The starting design is a nanobody, a single antibody domain, modelled against a DUF3024 domain-containing protein from Vibrio. It lays its binding loops, CDR1 to CDR3, across a helix and the neighbouring strands of that target. All structures and binding effects described here come from computation, and none has been measured.

Target sequence: MSVSQMAIGRLYKSIELLCGQRNANVSVELGKCLYEPLEDGIELYQAHFLLDSQHSEYTSPVAKISYDSQSQLWQFYVPKSGDDELTWVPYQALPTTNNLENILDLLESDPSGCFWS

Starting design: QVQLVESGGGLVQPGGSLRLSCAASGFTGSINLAGWYRQAPGKQRELVARFALDIYITYADSVKGRFTISGDNAKNTVYLQMNSLKPEDTAVYYCNAPLRISRTRPGIAEYWGQGTQVTVSS

Residues are numbered sequentially along each chain, not by an antibody scheme. In CDR1, Asn32 and Leu33 touch the target's Pro37. In CDR2, Ala52, Ile55 and Tyr56 gather around the target's helical Tyr12, Arg50 forms a salt bridge with its Glu16, and Leu53 covers its Pro37, Leu38 and Glu39. CDR3 lies over the strands, where Arg100 pairs with the target's Glu36 and Glu43, Glu110 pairs with its Lys32, and Pro106 and Ile108 rest on its Tyr45.

Every substitution is in the binder. Each variant is built from and compared with the working design, the best so far.

Problem: What happens with glycine in place of Leu53 and valine in place of Ile108?

Solution: Predicted binding is weaker. Lacking a side chain, Gly53 only grazes the target's Pro37 and leaves its Leu38 and Glu39. Val108 keeps the target's Glu36 and Tyr45 and adds Leu34, but Arg100 loses its hydrogen bond to that tyrosine. The lost CDR2 packing is a plausible cause, and the starting design stays.

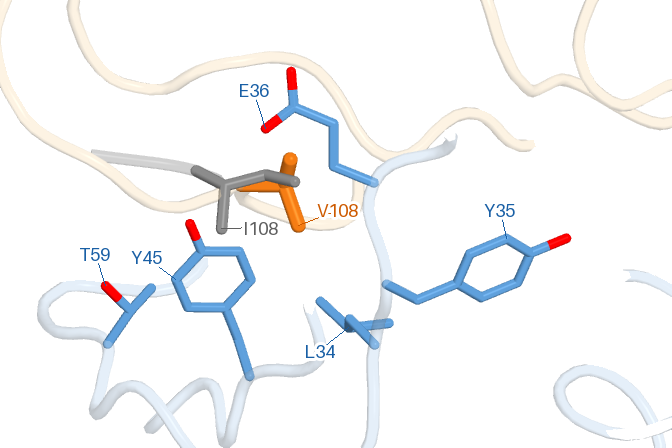
Valine in place of Ile108 near the target's Leu34, Glu36 and Tyr45, with the old side chain gray, the new one orange and target residues blue. These views use one predicted model apiece and draw its polar contacts as dashes; the discussion ignores those that don't recur across predictions.

Problem: How does the binder fare with tyrosine in place of both Leu33 and Leu53?

Solution: It is far less likely to bind, by the model, which cannot place it reliably. Both leucines sat against the target's Pro37, so two larger rings may crowd that spot.

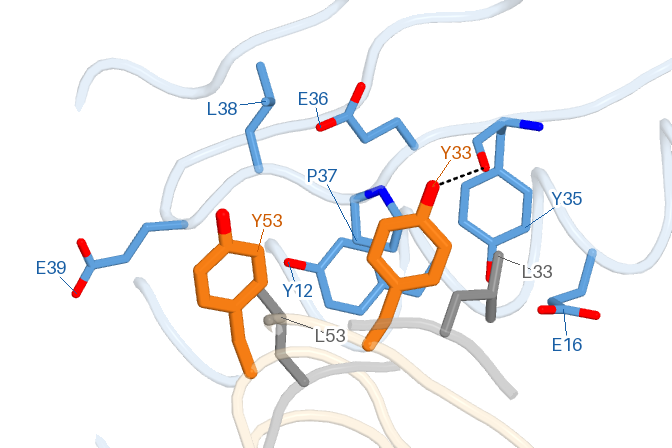
Tyrosine in place of Leu33 and Leu53, around the target's Tyr35, Pro37 and Glu39.

Problem: Within CDR3, what comes of tyrosine in place of Pro106 and threonine in place of Glu110?

Solution: Predicted affinity falls. Pro106 lay against the target's Tyr45, Thr59, Ser60 and Pro61, whereas the tyrosine hardly meets the surface. Thr110 finds the target's Phe49 and Ser56 but has no charge to pair with its Lys32. New salt bridges from the binder's Arg103 apparently do not compensate.

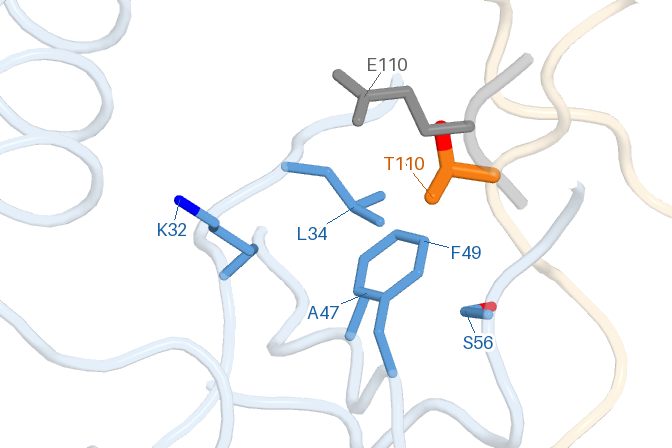
Threonine in place of Glu110, with the target's Lys32, Leu34, Phe49 and Ser56.

Problem: What follows from glutamine in place of Asn32, tyrosine in place of Pro98, leucine in place of Arg100 and phenylalanine in place of Ile108?

Solution: The modelled interaction gets much weaker. The binder shifts, and although both new rings pack on the target's Leu34, Gln32 leaves its Pro37 and Leu53 slips off its Leu38 and Glu39. Leucine cannot make Arg100's salt bridges to the target's Glu36 and Glu43, which Arg103 takes over. Added hydrophobic contact seems a poor trade for the original fit.

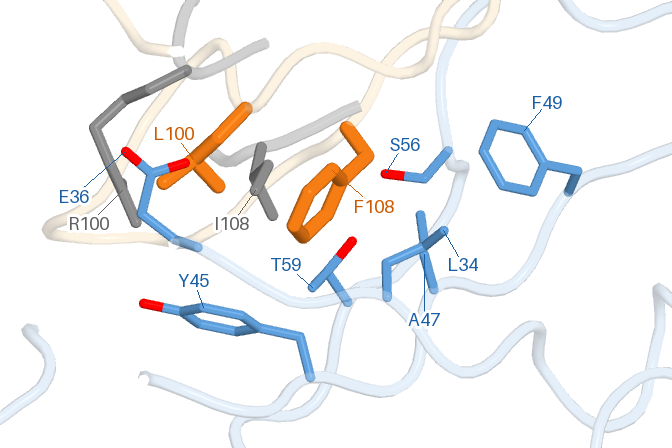
Phenylalanine in place of Ile108 and leucine in place of Arg100, near the target's Leu34, Glu36 and Tyr45.

Problem: What is the effect of valine in place of Leu53 and asparagine in place of Arg100?

Solution: The pair is predicted to be very harmful, and no dependable complex emerges. Valine has less reach than leucine, while short, neutral asparagine cannot form salt bridges with the target's Glu36 and Glu43. Either change could be responsible.

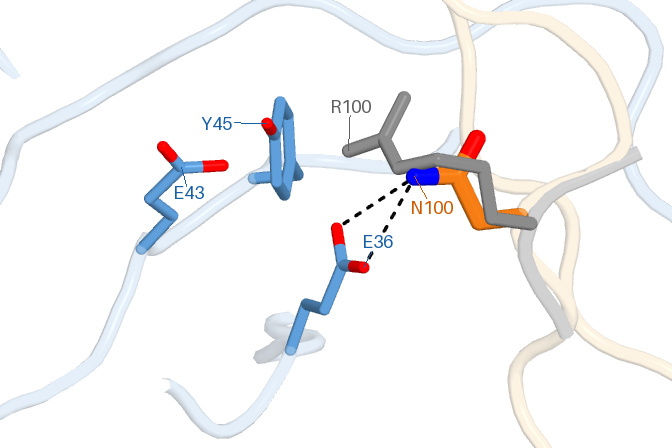
Asparagine in place of Arg100, beside the target's Glu36, Glu43 and Tyr45.

Problem: How does the design respond to aspartate in place of Leu33, tryptophan in place of Tyr56, arginine in place of Pro106 and tyrosine in place of Gly107?

Solution: Predicted binding is far weaker, with the binder's position left uncertain. Aspartate puts a charge where leucine packed on the target's Tyr35 and Pro37, and CDR3 loses a proline and a glycine that may shape its turn. The blame cannot be divided among the substitutions.

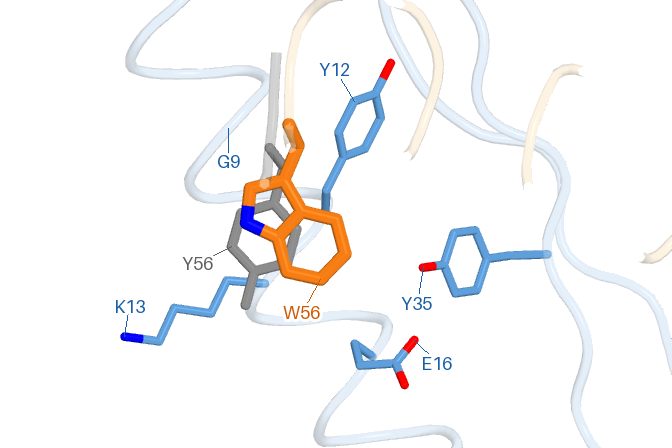
Tryptophan in place of Tyr56, by the target's Gly9, Tyr12, Lys13 and Glu16.

Problem: What about tryptophan in place of Tyr56 with valine in place of Ile108?

Solution: Predicted affinity rises. The broader ring keeps the target's Tyr12 and Lys13 and extends along the helix to Gly9 and Glu16. Val108 trades the target's Tyr45 for Leu34, and Ile101 reaches its Thr59, although Arg100 lets go of its Glu43 and Tyr45. Both substitutions appeared in losing variants, so a failed combination need not condemn its parts. This becomes the working design.

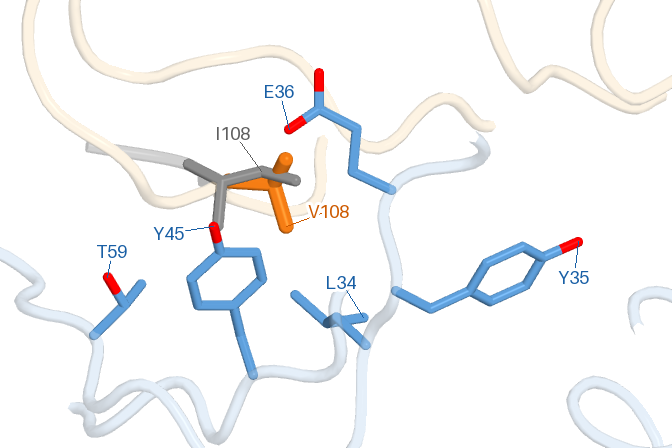
Valine in place of Ile108, among the target's Leu34, Glu36, Tyr45 and Thr59.

Problem: What does valine in place of both Asn32 and Pro106 do?

Solution: The variant is less likely to bind, by the model. Val32 still touches the target's Pro37, but Val106 moves to its Tyr58, away from the Tyr45 and Leu86 that proline covered in the working design. Neighbouring contacts reshuffle too, suggesting that proline's rigid ring helps position the loop.

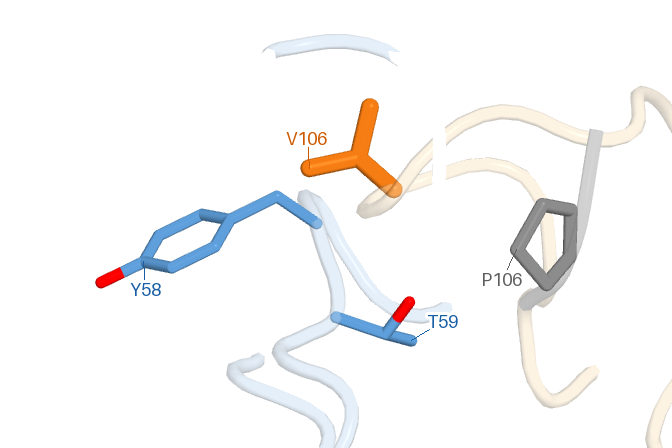
Valine in place of Pro106 near the target's Tyr58 and Thr59, with the earlier binder laid onto the new pose.

Problem: Where do methionine in place of Leu53, asparagine in place of Trp56, serine in place of Ile101 and tyrosine in place of Ala109 lead?

Solution: Predicted affinity falls sharply. Met53 exchanges the target's Leu38 for Tyr12, and Asn56 hydrogen-bonds to the backbone of its Gly9 but loses Glu16. Ser101 makes no lasting contact, while Tyr109 settles on the target's Tyr58 and Thr59. Removing the aromatic cover from the helix may contribute, though these mixed changes do not clearly explain so large a drop.

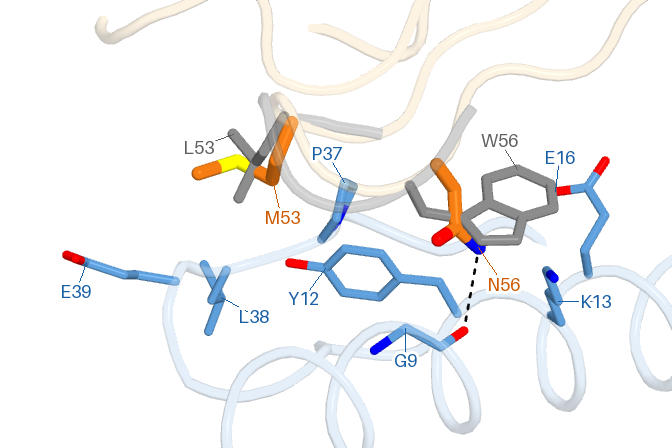
Methionine in place of Leu53 and asparagine in place of Trp56, near the target's Gly9, Tyr12 and Pro37.

Problem: What results from aspartate in place of Asn32, methionine in place of Leu33, tryptophan in place of Val108 and leucine in place of Glu110?

Solution: The modelled interaction weakens greatly, and the model settles on no convincing arrangement. Leucine cannot pair with the target's Lys32, tryptophan may be too large for valine's place by its Leu34 and Glu36, and both CDR1 residues touching its Pro37 change at once.

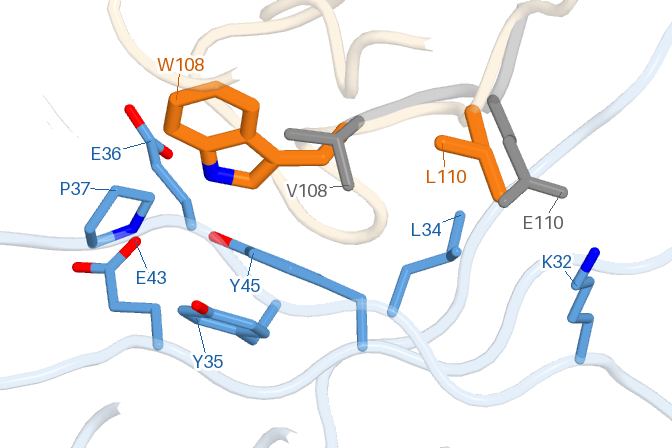
Tryptophan in place of Val108 and leucine in place of Glu110 near the target's Lys32, Leu34 and Glu36, with the variant laid onto the earlier design's pose.

Problem: How do leucine in place of Asn32 and tyrosine in place of Gly107 play out?

Solution: Predicted binding is much weaker, and the docking is unreliable. Asn32 touched the target's Pro37, while Gly107 only brushed its Tyr45 and Thr59. Glycine allows backbone angles that other residues resist, so it may matter despite making so little contact.

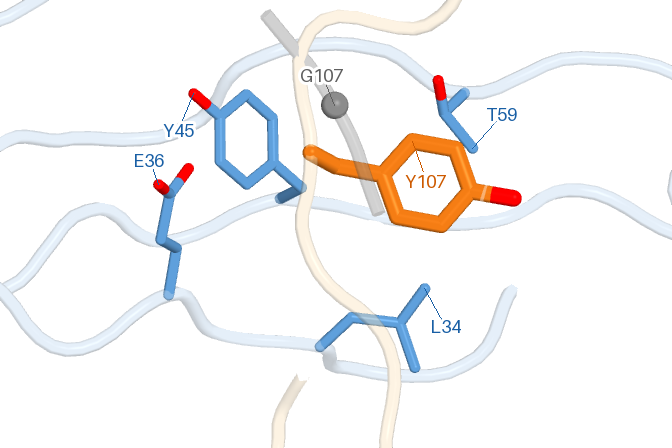
Tyrosine in place of Gly107, with the target's Leu34, Glu36, Tyr45 and Thr59.

Problem: What changes with tryptophan in place of Leu33 and tyrosine in place of Val108?

Solution: These substitutions are predicted to be severely harmful, leaving no trustworthy binding geometry. Leu33 fitted against the target's Tyr35 and Pro37, and Val108 against its Leu34 and Glu36. Large rings may hold the binder away from this strand.

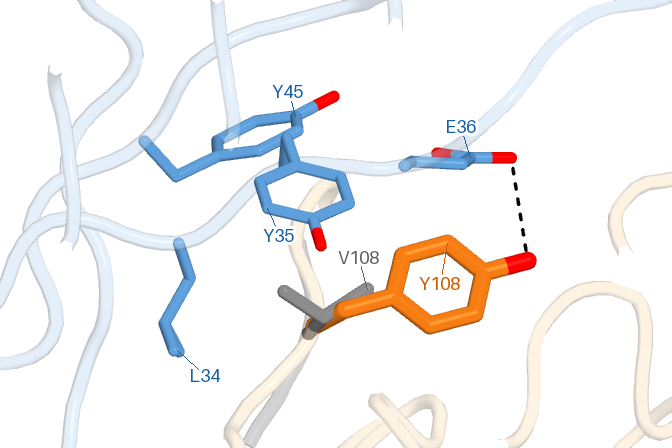
Tyrosine in place of Val108, beside the target's Leu34, Tyr35, Glu36 and Tyr45.

Problem: What happens with proline in place of Ile101 and arginine in place of Ala109?

Solution: Predicted binding is stronger. Where alanine scarcely reached the target's Leu34, arginine hydrogen-bonds to the backbone of its His48 and Tyr58 and lies against its Glu57 and Thr59. Pro101 gives up isoleucine's contact with the target's Thr59 but may stiffen the loop, and Arg100 regains its salt bridge to the target's Glu43. Both substitutions enter the working design, their separate shares unknown.

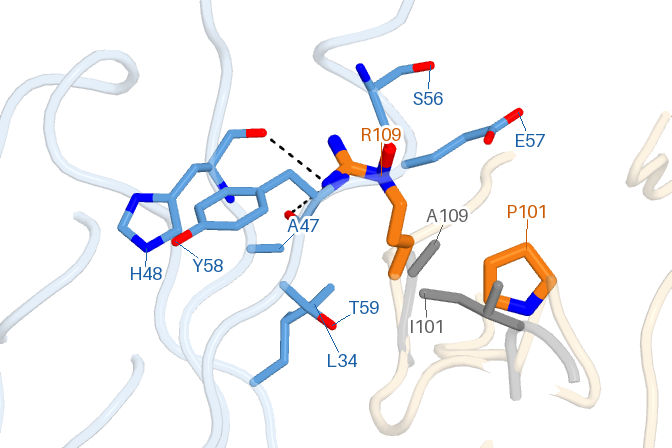
Arginine in place of Ala109 and proline in place of Ile101, near the target's His48, Glu57, Tyr58 and Thr59.

Problem: In CDR2, what comes of arginine in place of Leu53 and tyrosine in place of Trp56?

Solution: Predicted affinity is essentially unchanged. Arginine's long chain preserves leucine's packing, adds the target's Tyr12 and hydrogen-bonds to the backbone of its Pro37 and Leu38. Tyr56 stays on the target's Tyr12 and swaps Glu16 for Lys13. The extra bonds bring no evident net gain, so the working design stands.

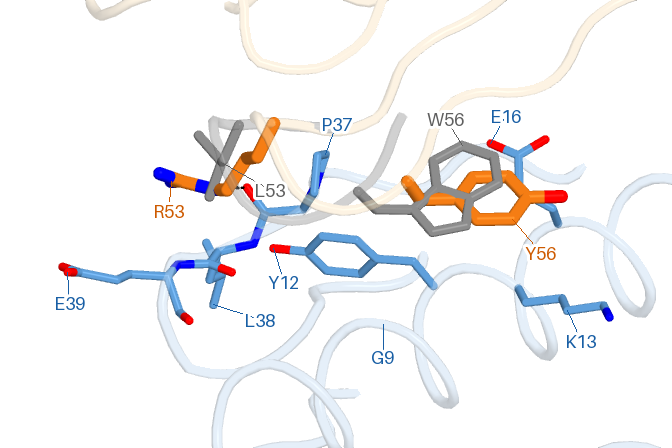
Arginine in place of Leu53 and tyrosine in place of Trp56, around the target's Tyr12, Lys13, Pro37 and Leu38.

Problem: How does the loop take leucine in place of Pro106 and tyrosine in place of Gly107?

Solution: The binder is much less likely to bind, by the model. Tyr107 gains packing on the target's Tyr45, Thr59 and Pro61, but Leu106 loses proline's backbone hydrogen bond to that threonine and only skims the target's Leu86. Val108 also leaves the target's Leu34. The loop's shape probably matters more than the added surface.

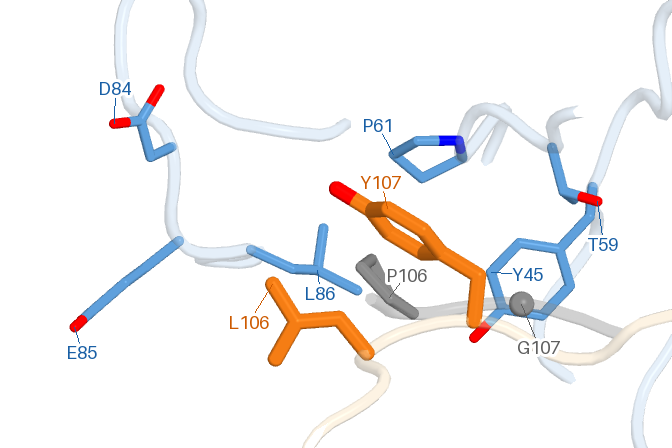
Leucine in place of Pro106 and tyrosine in place of Gly107, with the target's Tyr45, Thr59, Pro61 and Leu86.

Problem: What if arginine in place of Leu53 and tyrosine in place of Trp56 come with isoleucine in place of Pro98 and asparagine in place of Arg109?

Solution: The modelled interaction gets stronger. Arg53 again bonds to the backbone of the target's Pro37, and Tyr56 covers its Tyr12, Lys13 and Glu16. Ile98 makes a hydrophobic contact with the target's Leu34, where proline had only grazed Tyr35, while Asn109 gives up arginine's hydrogen bonds. Since the CDR2 pair alone was neutral, the gain probably involves the CDR3 pair. All four substitutions are carried forward.

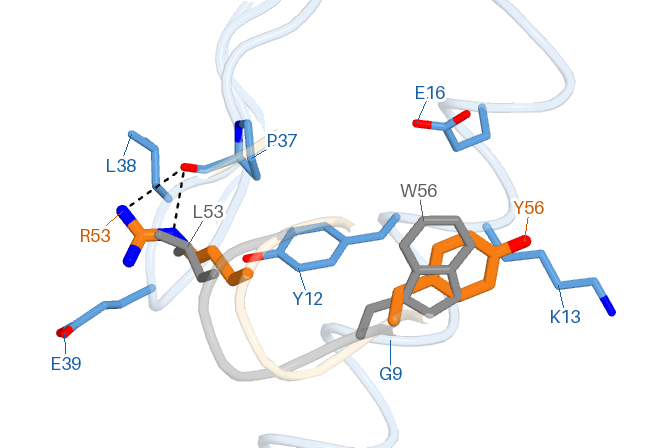
Arginine in place of Leu53 and tyrosine in place of Trp56, by the target's Tyr12, Lys13, Glu16 and Pro37.

Problem: What is the effect of proline in place of Ala52 and leucine in place of Arg53?

Solution: Predicted affinity drops steeply, and the model offers no credible placement. Leu53 served in earlier working designs, so suspicion falls on proline, which could distort CDR2 where alanine tucks against the target's Tyr12 and Pro37.

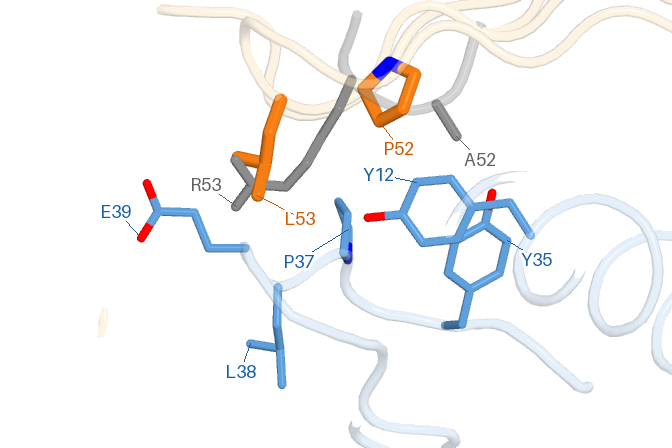
Proline in place of Ala52 and leucine in place of Arg53, near the target's Tyr12, Pro37 and Glu39.

Problem: What follows from proline in place of Leu33, leucine in place of both Ile98 and Gly107, and arginine in place of Asn109?

Solution: The set is predicted to be very harmful. Leu98 spreads along the target's strand from Leu34 to Glu36, Leu107 meets its Tyr45 and Pro61, and Arg109 bonds to the backbone of its Glu57. However, Pro33 loses the target's Tyr35, Arg53 loses its hydrogen bond, and Val108 leaves the target's Leu34. The new contacts seem to come at the expense of established ones.

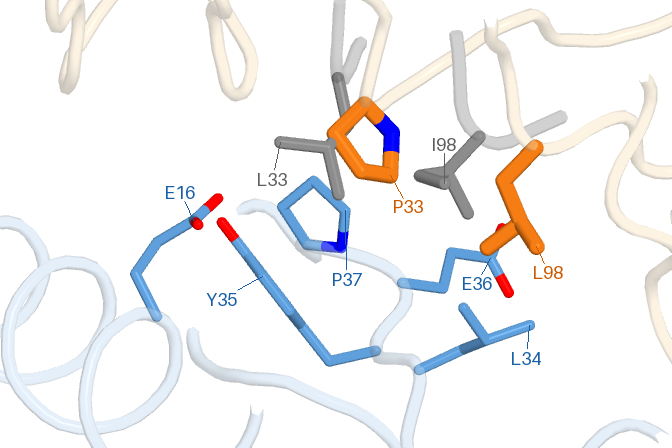
Proline in place of Leu33 and leucine in place of Ile98, along the target's Leu34, Tyr35, Glu36 and Pro37.

Problem: How does the design fare with tyrosine in place of Leu33 and glutamine in place of Glu110?

Solution: Predicted binding is far weaker. Tyr33 keeps leucine's partners, the target's Tyr35 and Pro37, but Arg50 no longer packs on its Glu16 and Arg100 loses the hydrogen bond to its Tyr45. Glutamine resembles glutamate in shape but lacks the charge, and the salt bridge to the target's Lys32 disappears. Extra bulk and lost charge may both contribute.

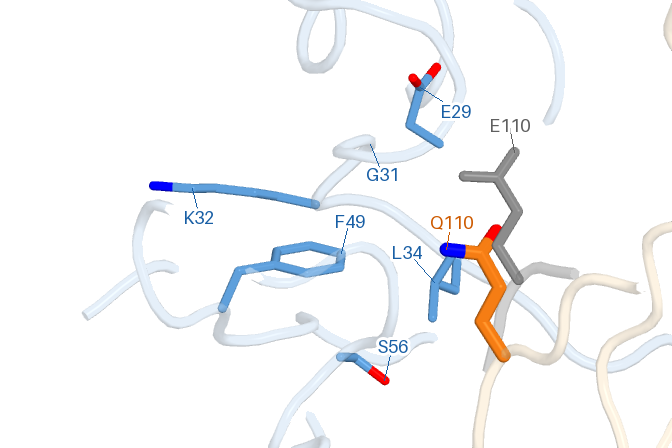
Glutamine in place of Glu110, with the target's Lys32, Leu34 and Phe49.

The best design overall is the working design, which has arginine in place of Leu53, isoleucine in place of Pro98, proline in place of Ile101, valine in place of Ile108 and asparagine in place of Ala109, with position 56 back to tyrosine. Its predicted binding is much stronger than that of the start, and its interface is modelled with confidence.

Final design: QVQLVESGGGLVQPGGSLRLSCAASGFTGSINLAGWYRQAPGKQRELVARFARDIYITYADSVKGRFTISGDNAKNTVYLQMNSLKPEDTAVYYCNAILRPSRTRPGVNEYWGQGTQVTVSS

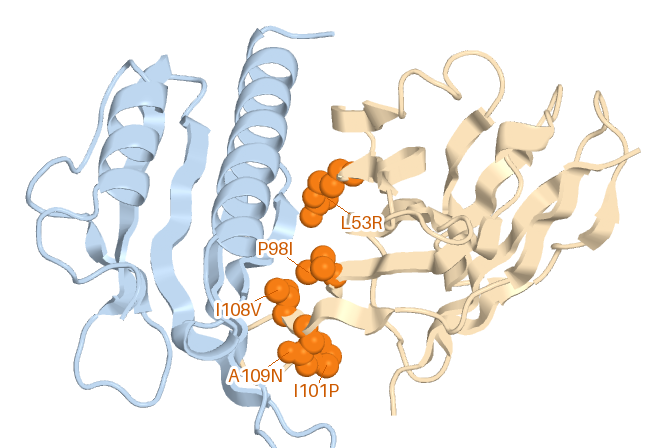
The whole final complex, with the target pale blue, the binder pale orange and the side chains that differ from the start as orange spheres.

Because substitutions always came in groups, preferences at single positions are inferences. The predictions favor complementary charges: Arg50 for the target's Glu16, Arg100 for its Glu36 and Glu43, and Glu110 for its Lys32. At the target's Tyr12, they favor a small Ala52, a hydrophobic Ile55 and an aromatic residue at binder position 56, either tyrosine or tryptophan. Along the strand from the target's Leu34 to Glu39, they favor moderate aliphatic side chains in Leu33, Ile98 and Val108, with arginine or leucine at position 53.

The predictions disfavor large rings at binder positions 33 and 108, shortening the side chain at 53, proline at 52, and removing the charge at 100 or 110. Every variant that replaces Asn32, Leu33, Pro106 or Gly107 also has weaker predicted binding, so the safer expectation is to keep these and the loop shapes they appear to support.